Biochemist: A histidine sits on a strand of our target, within reach of all three binding loops of a nanobody. The target is a TonB-dependent receptor from Rhodanobacter, possibly just one domain of it.

The target sequence is MGNVSGKTGNGFTYEGDYQPPSAGRVHWTATFRHNGDYAGMRHGCVHNLPGASATDLDDAIKVDIESTWTDAH

The starting nanobody is QVQLQESGGGLVQAGGSLRLSCAASGNTISDDPMGWYRQAPGKEREFVAAISYVGITDYADSVKGRFTISRDNAKNTVYLQMNSLKPEDTAVYYCASEEYGYWGQGTQVTVSS

Computed backbone of the complex, before any changes:
């Protein structure tokens, strides 16, 4: 299980966790906060990129988490 | 379409315990983050607890250490174990799908002093 954290463009923080690749996909979940207060939780997945570095996977997960939240909020 | 049905509410003395259940029907909730919320008379609905599909949890500060959210995906059900109950926990408790916005009808919890 890997993890990522960051900030969305609209002012939320998040902590994300993702599972090892399965069937060509990497599934993630993330908890979002605003000013330390729980704001929501989401799930999703990204396509597994064979040969990608750990940094490349983290970046793909962060982009998907952030766009999922920003598009809805 | 998912239907959420809460149960397990009731009247309990302060310091007591209750276990709420939220059964989902119409579709599986196994991939959905699920939450519990509550609303006391004259107040806005507030967050209580949430759980991800892999079991990662979050709680409101007012219930940390006393309440435990869990899920049983085989039964398509989410639970809220409430211990060390206080009169200020009195509210209607709602189960919710965090991502898709489905809500149950609510179950009344009343904690007497």
């Amino acid at each position: 299980m890997g993890n990522v954290s960051g900030k969305t463009g609209n002012g939320f923080t998040y902590e994300g966790d993702y599972q090892p690749p399965s069937a060509g996909r990497v599934h993630w979940t993330a908890t979002f906060r605003h000013n330390g207060d729980y704001a929501g939780m989401r799930h999703g997945c990204v396509h597994n990129l064979p040969g990608a570095s750990a940094t490349d996977l983290d970046d793909a997960i962060k982009v998907d988490i952030e766009s999922t939240w920003t598009d809805a909020h | 379409q998912v239907q959420l049905q809460e149960s397990g509410g009731g009247l309990v003395q302060a310091g007591g315990s209750l276990r709420l259940s939220c059964a989902a029907s119409g579709n599986t909730i196994s991939d959905d983050p699920m939450g519990w919320y509550r609303q006391a008379p004259g107040k806005e609905r507030e967050f209580v607890a949430a759980i991800s599909y892999v079991g990662i949890t979050d709680y409101a500060d007012s219930v940390k250490g006393r309440f435990t959210i869990s899920r049983d995906n085989a039964k398509n059900t989410v639970y809220l174990q409430m211990n060390s109950l206080k009169p200020e926990d009195t509210a209607v408790y709602y189960c919710a799908s965090e991502e898709y916005g489905y809500w149950g009808q609510g179950t009344q919890v009343t904690v007497s002093s």

How do they meet?

Structural biologist: The structures and binding outcomes are all predictions, with no affinity measurements behind them. Numbering runs sequentially along each chain, without an antibody scheme. That histidine is His43, touched by the binder's Asp31 and Pro33 in CDR1, Tyr53 in CDR2 and Glu99 in CDR3. The target also offers Tyr38 and Met41, the basic Arg33 and Arg42, and the acidic Glu15 and Asp17. Each trial alters the best design so far, the template.

Biochemist: What happens with D31N, D32K and E99D?

Structural biologist: The binder's Asp31 and Glu99 hydrogen-bond to target His43, which Asp32 only grazes, and Glu99 also lies against target Arg42. The variant is predicted to bind far more weakly. It has no reliable placement, so I cannot apportion blame.

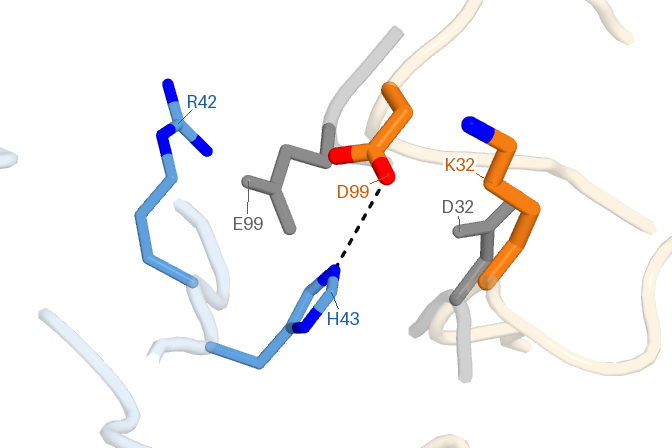
E99D and D32K beside target Arg42 and His43, with old side chains gray, new ones orange and target residues blue. Throughout, dashed lines are the polar contacts of just the one model drawn; the discussion ignores those that don't recur across predictions.

Biochemist: And D31Y, I56R and D58E?

Structural biologist: Asp31 meets target His43, Ile56 rests against target Asp17, and Asp58 pairs with target Arg33 beside Tyr38. This combination is predicted to bind more tightly and becomes the template. Tyr31 lies against target His27 and His43. Arg56 forms a salt bridge with Asp17 and a hydrogen bond to the backbone of target Glu15. Glu58 keeps the Arg33 bridge and adds a hydrogen bond to target Thr31, though binder Glu99 loses one to His43. Any of the three could contribute.

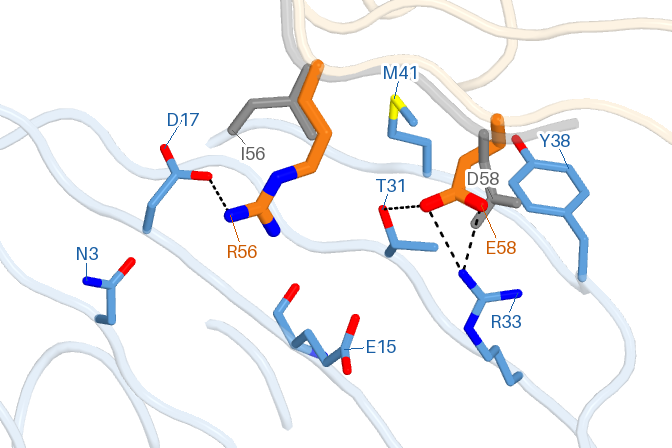
D58E and I56R with target Glu15, Asp17, Thr31, Arg33 and Tyr38.

Biochemist: What about R56G?

Structural biologist: Arg56 holds target Asp17 and the Glu15 backbone. With glycine, the nanobody is predicted to bind more weakly. Both interactions vanish, as does binder Glu58's hydrogen bond to target Thr31, suggesting that arginine's reach and charge are useful here.

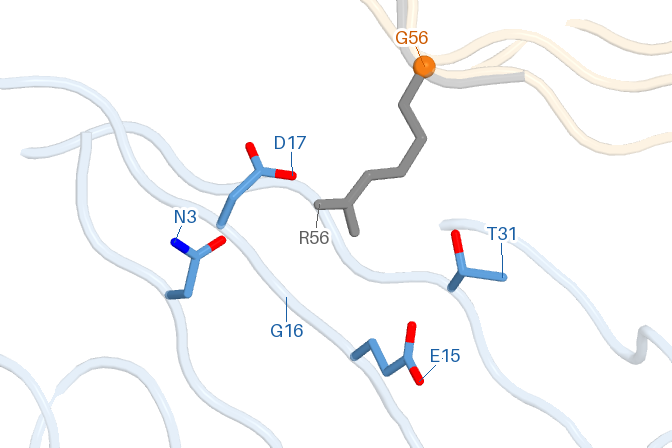
R56G near target Glu15, Asp17 and Thr31.

Biochemist: What does G101N do?

Structural biologist: Gly101, in CDR3, has no lasting contact with the target. Predicted binding is about the same, and the template stays. Asparagine finds no partner either.

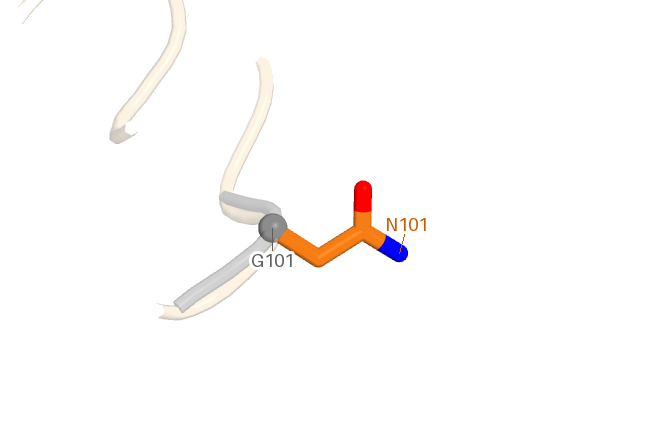
G101N, with no target residue close enough to draw.

Biochemist: And T28P?

Structural biologist: Thr28, in CDR1, also lies outside the interface. The replacement leaves predicted binding essentially unchanged and is not kept. Proline restricts the backbone, but apparently this spot tolerates that.

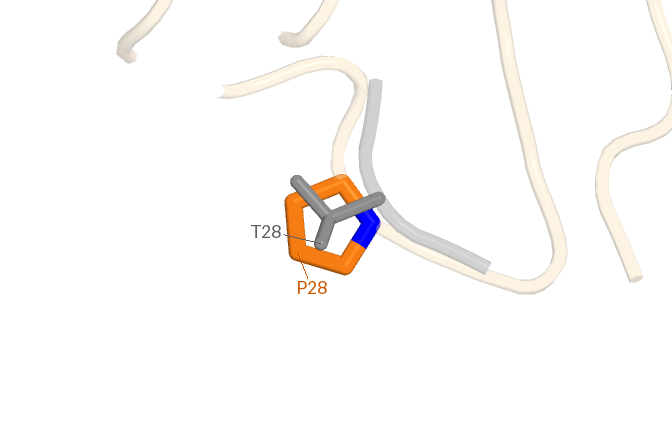
T28P, with no target residue in drawing range.

Biochemist: How do Y53K, E98D and E99D fare?

Structural biologist: Tyr53 touches target Thr29 and His43, while the two glutamates make hydrogen bonds along target Tyr38, Arg42 and His43. The variant is predicted to bind much more weakly, with no dependable arrangement. Aspartate keeps the charge but is a carbon shorter, so lost reach may matter, as may the lost ring.

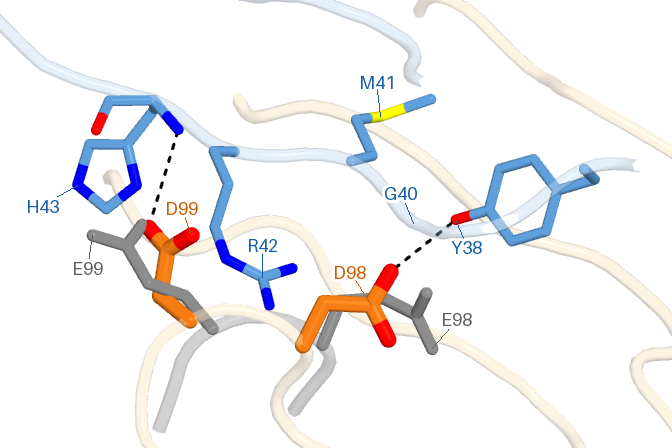
E98D and E99D alongside target Tyr38, Arg42 and His43.

Biochemist: What about Y31D, P33H and R56I?

Structural biologist: Tyr31 contacts target His27 and His43, Pro33 nestles against target Met41, Arg42 and His43, and Arg56 engages the acidic patch. Predicted binding is far weaker, and the new contacts are uncertain. Histidine might crowd proline's space, but that replacement is not isolated.

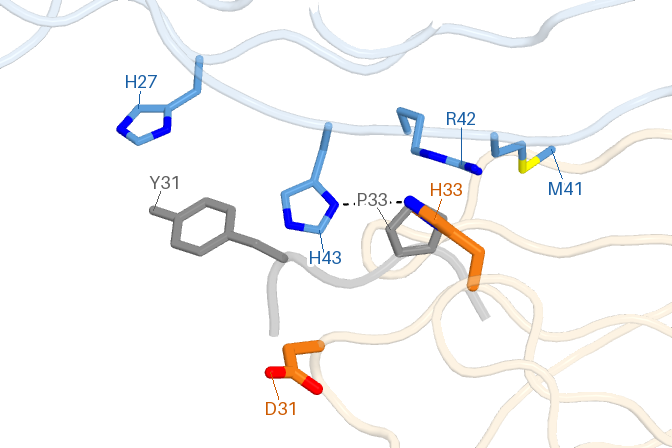
P33H and Y31D with target His27, Met41, Arg42 and His43.

Biochemist: And P33G, S52V and R56Q?

Structural biologist: Pro33 and Arg56 have those same partners, and Ser52 touches target Thr29. This design is also predicted to bind far more weakly. No trustworthy complex emerges; a looser loop, a bulkier side chain and a lost charge are all possible causes.

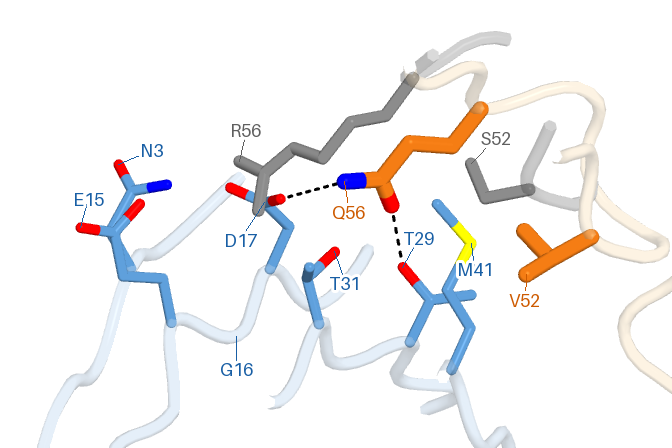
R56Q and S52V near target Glu15, Asp17, Thr29 and Met41.

Biochemist: What comes of I29M, D32L and V54F?

Structural biologist: Ile29 and Asp32 make no persistent contact, and Val54 touches only target Gln19. The result is predicted to bind more tightly, so all three enter the template. Phe54 spreads across target Met1, Asp17, Gln19, His27, Trp28 and Thr29, Leu32 reaches His43, and binder Met29 stays uninvolved. Elsewhere, binder Glu98 gains a salt bridge to target Arg42, while hydrogen bonds to target Glu15, Thr31 and Tyr38 disappear. The ring plausibly covers surface that valine cannot, though this trial does not separate the replacements.

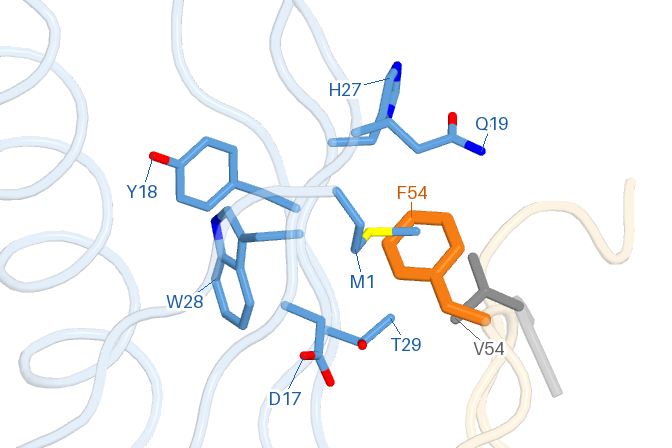
V54F among target Met1, Asp17, Gln19, His27, Trp28 and Thr29.

Biochemist: What does Y31D do alone?

Structural biologist: Tyr31 leans on target His27 and His43. Reverting it makes predicted binding weaker. Asp31 touches His43 and hydrogen-bonds to it through the backbone, but misses His27, so a ring spanning both histidines seems preferable.

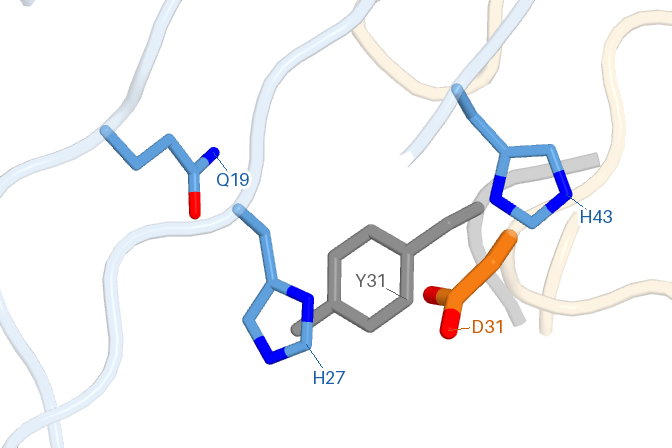
Y31D beside target Gln19, His27 and His43.

Biochemist: And E58R?

Structural biologist: Glu58 bridges to target Arg33 and touches Thr31 and Tyr38. The arginine version is predicted to bind far more weakly and cannot be placed with confidence. Exchanging a salt bridge for two neighboring positive charges is the likely trouble.

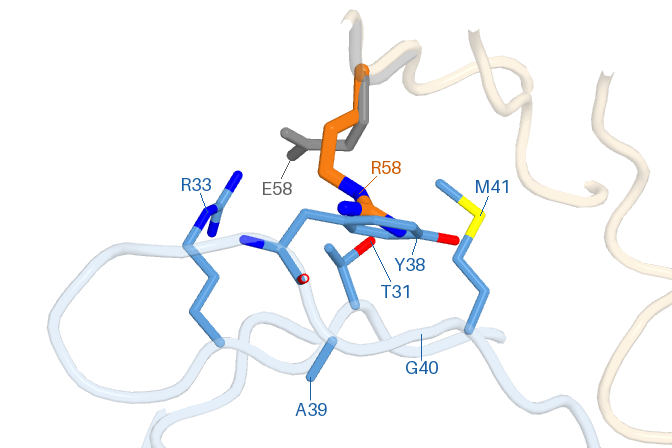
E58R laid onto the earlier design's pose, near target Thr31, Arg33 and Tyr38.

Biochemist: How about L32E, I51L and E58Y?

Structural biologist: Leu32 contacts target His43, Ile51 skims target Met41, and Glu58 pairs with Arg33. Much weaker binding is predicted. Tyr58 lies against target Thr31 and Met41 without the bridge, Glu32 hardly reaches His43, and Leu51 still skims Met41. Binder Tyr31 also loses both histidines. That fits a need for acid at binder position 58, although CDR1 is disturbed too.

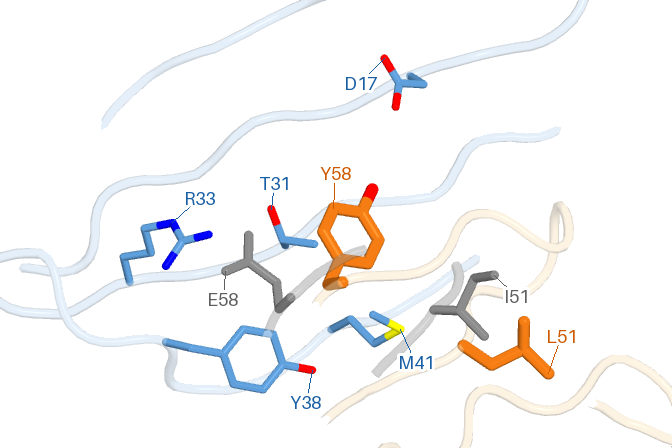
E58Y and I51L with target Thr31, Arg33, Tyr38 and Met41.

Biochemist: What happens with Y100Q?

Structural biologist: Tyr100, in CDR3, rests against target His43. With glutamine, the nanobody is predicted to bind more tightly, and this becomes the template. Gln100 only brushes His43, while binder Glu99 now settles against it. Perhaps removing the ring makes room, but the contacts do not clearly explain the gain.

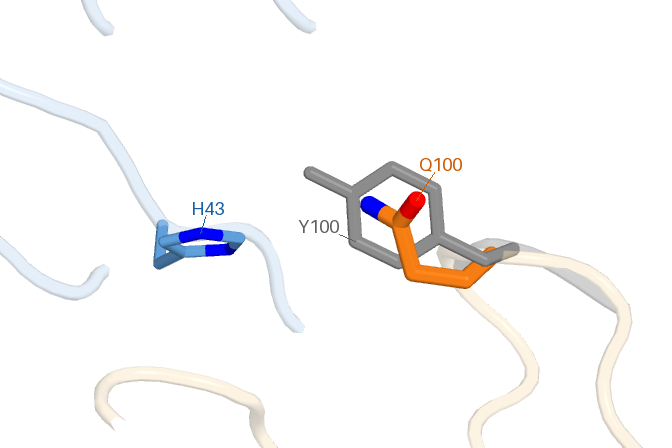
Y100Q next to target His43.

Biochemist: And R56I by itself?

Structural biologist: In this template, Arg56 forms salt bridges with both target Glu15 and Asp17. Isoleucine weakens predicted binding. It still touches Asp17 but cannot pair with either charge, which suggests that filling the space is insufficient.

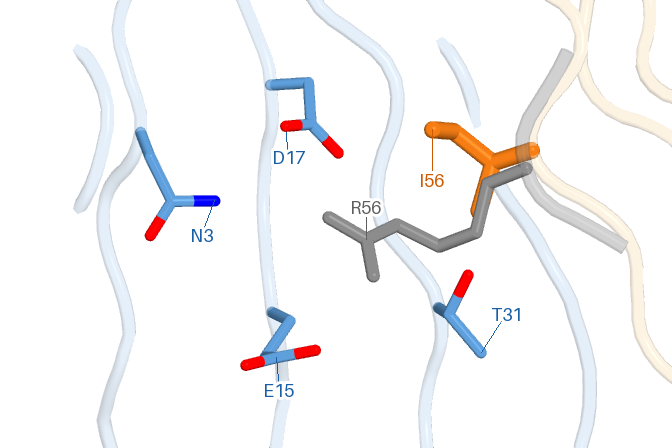
R56I near target Glu15 and Asp17.

Biochemist: What about L32S, S52G and R56P?

Structural biologist: Leu32 now just grazes target His43, Ser52 meets target Thr29 and Met41, and Arg56 holds the acidic pair. The variant is predicted to bind more weakly. Ser32 and Gly52 offer little contact, Pro56 touches Thr29, and binder Phe54 loses part of its footprint. The missing salt bridges probably contribute.

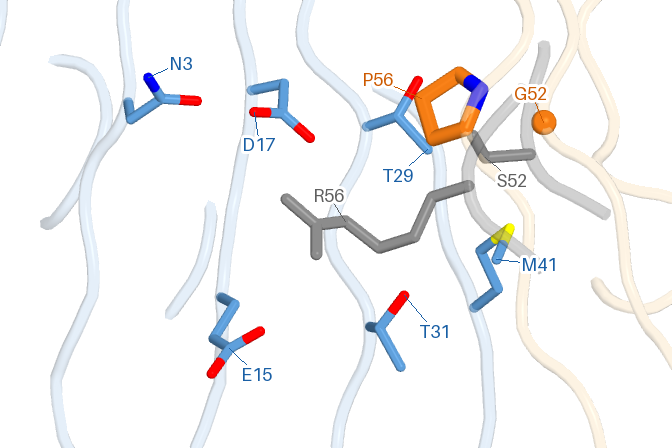
R56P and S52G with target Glu15, Asp17, Thr29 and Met41.

Biochemist: How do F54L, R56D and Q100E turn out?

Structural biologist: Phe54 covers its broad patch, now including target Tyr18, Arg56 pairs with the acids, and Gln100 brushes His43. Together the replacements give weaker predicted binding. Leu54 misses target Tyr18, His27 and Trp28, Asp56 puts a like charge near Asp17, and Glu100 remains peripheral. Reduced coverage and repulsion seem to outweigh binder Tyr53's new hydrogen bond to the His27 backbone.

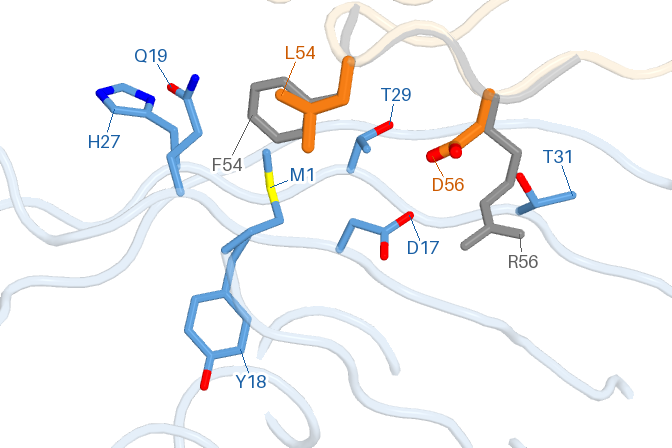
F54L and R56D among target Asp17, Tyr18, Gln19, His27 and Thr29.

Biochemist: And M29I, Y31D and F54V?

Structural biologist: Met29 has no stable partner, while Tyr31 and Phe54 share target His27 between their patches. Restoring the starting residues gives a design predicted to bind far more weakly. Ile29 stays clear, Asp31 makes a backbone hydrogen bond to His43, and Val54 scarcely reaches target Thr29. Binder Pro33 also loses Arg42 and His43. The drop exceeds that for Y31D alone on the previous template, hinting that Phe54 matters.

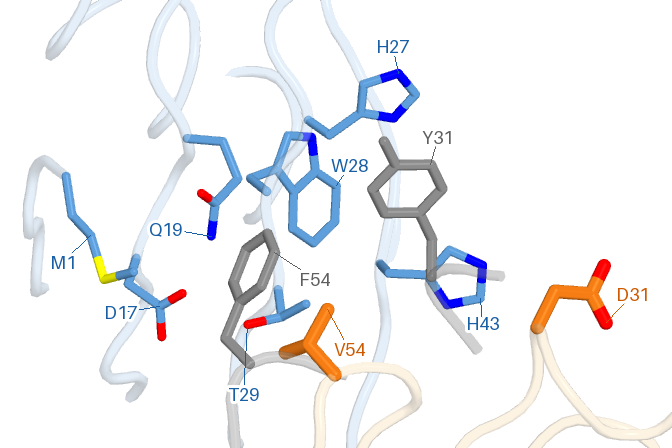
F54V and Y31D with target Gln19, His27, Trp28, Thr29 and His43.

Biochemist: What do Y31T, F54N and R56K do?

Structural biologist: They replace the two rings around target His27 and the arginine bridging Glu15 and Asp17. Predicted binding becomes much weaker. Thr31 hardly meets His43, Asn54 hydrogen-bonds to Asp17, and Lys56 bridges to Asp17 alone. These polar contacts apparently cannot make up for the lost aromatic surface and Glu15 pairing.

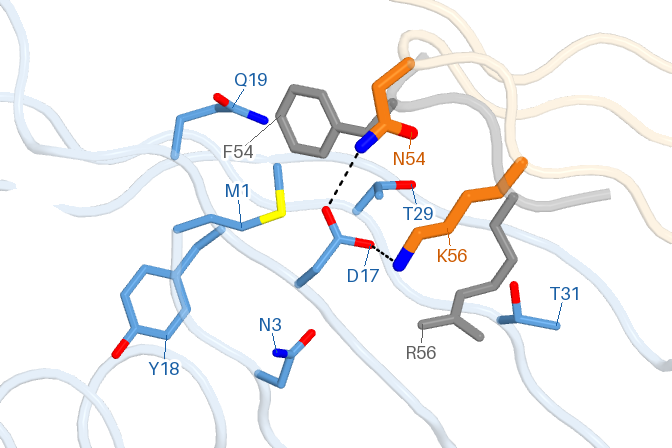
F54N and R56K near target Asp17, Tyr18, Gln19 and Thr29.

Biochemist: And E99Q?

Structural biologist: Glu99 lies against target Arg42 and His43, hydrogen-bonding to the histidine's backbone and side chain. The amide version is predicted to bind far more weakly. Gln99 keeps all those contacts, so they do not explain it. However, binder Glu98 loses its salt bridge to Arg42, and I infer that negative charge beside that arginine matters.

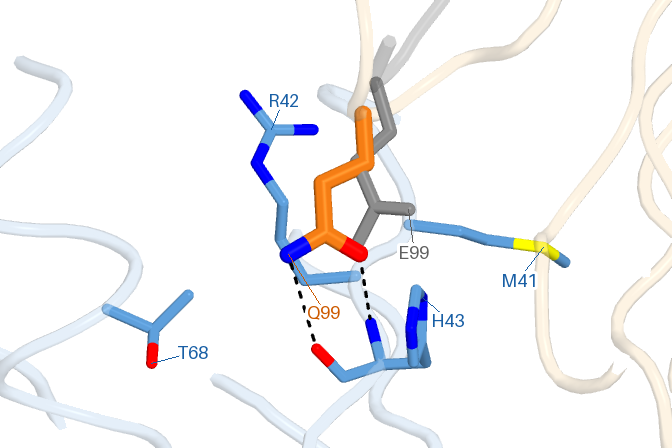
E99Q beside target Met41, Arg42 and His43.

Biochemist: Which design comes out best overall?

Structural biologist: The template carrying I29M, D31Y, D32L, V54F, I56R, D58E and Y100Q. It is predicted to bind far more tightly than the start, with a confidently modelled interface.

Its sequence is QVQLQESGGGLVQAGGSLRLSCAASGNTMSYLPMGWYRQAPGKEREFVAAISYFGRTEYADSVKGRFTISRDNAKNTVYLQMNSLKPEDTAVYYCASEEQGYWGQGTQVTVSS

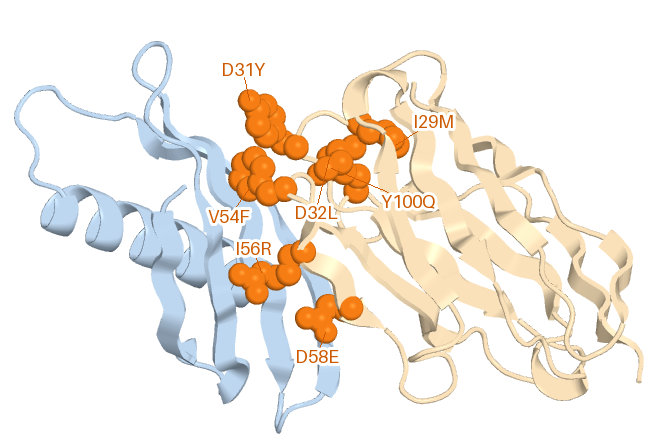
The whole final complex, with the target pale blue, the binder pale orange and side chains that differ from the start as orange spheres.

Biochemist: So what does this target want from a binder?

Structural biologist: The predictions favor aromatic coverage flanked by matched charges. That means tyrosine at binder position 31, across target His27 and His43, and probably phenylalanine at 54, though it only changes in combinations. They favor arginine at 56 for target Glu15 and Asp17, glutamate at 58 for target Arg33, and glutamates at 98 and 99 along target Arg42 and His43, with the direct evidence at 99. At 100, glutamine is preferred to tyrosine.

Binder Pro33, Phe47, Ala50 and Ser52 supply contacts around target Tyr38 and Met41, although none is varied alone, and the replacements at 28 and 101 make little difference. The predictions argue against shrinking the rings at 31 and 54, and against removing or reversing the charges at 56, 58 and 99, even with a side chain of nearly the same shape.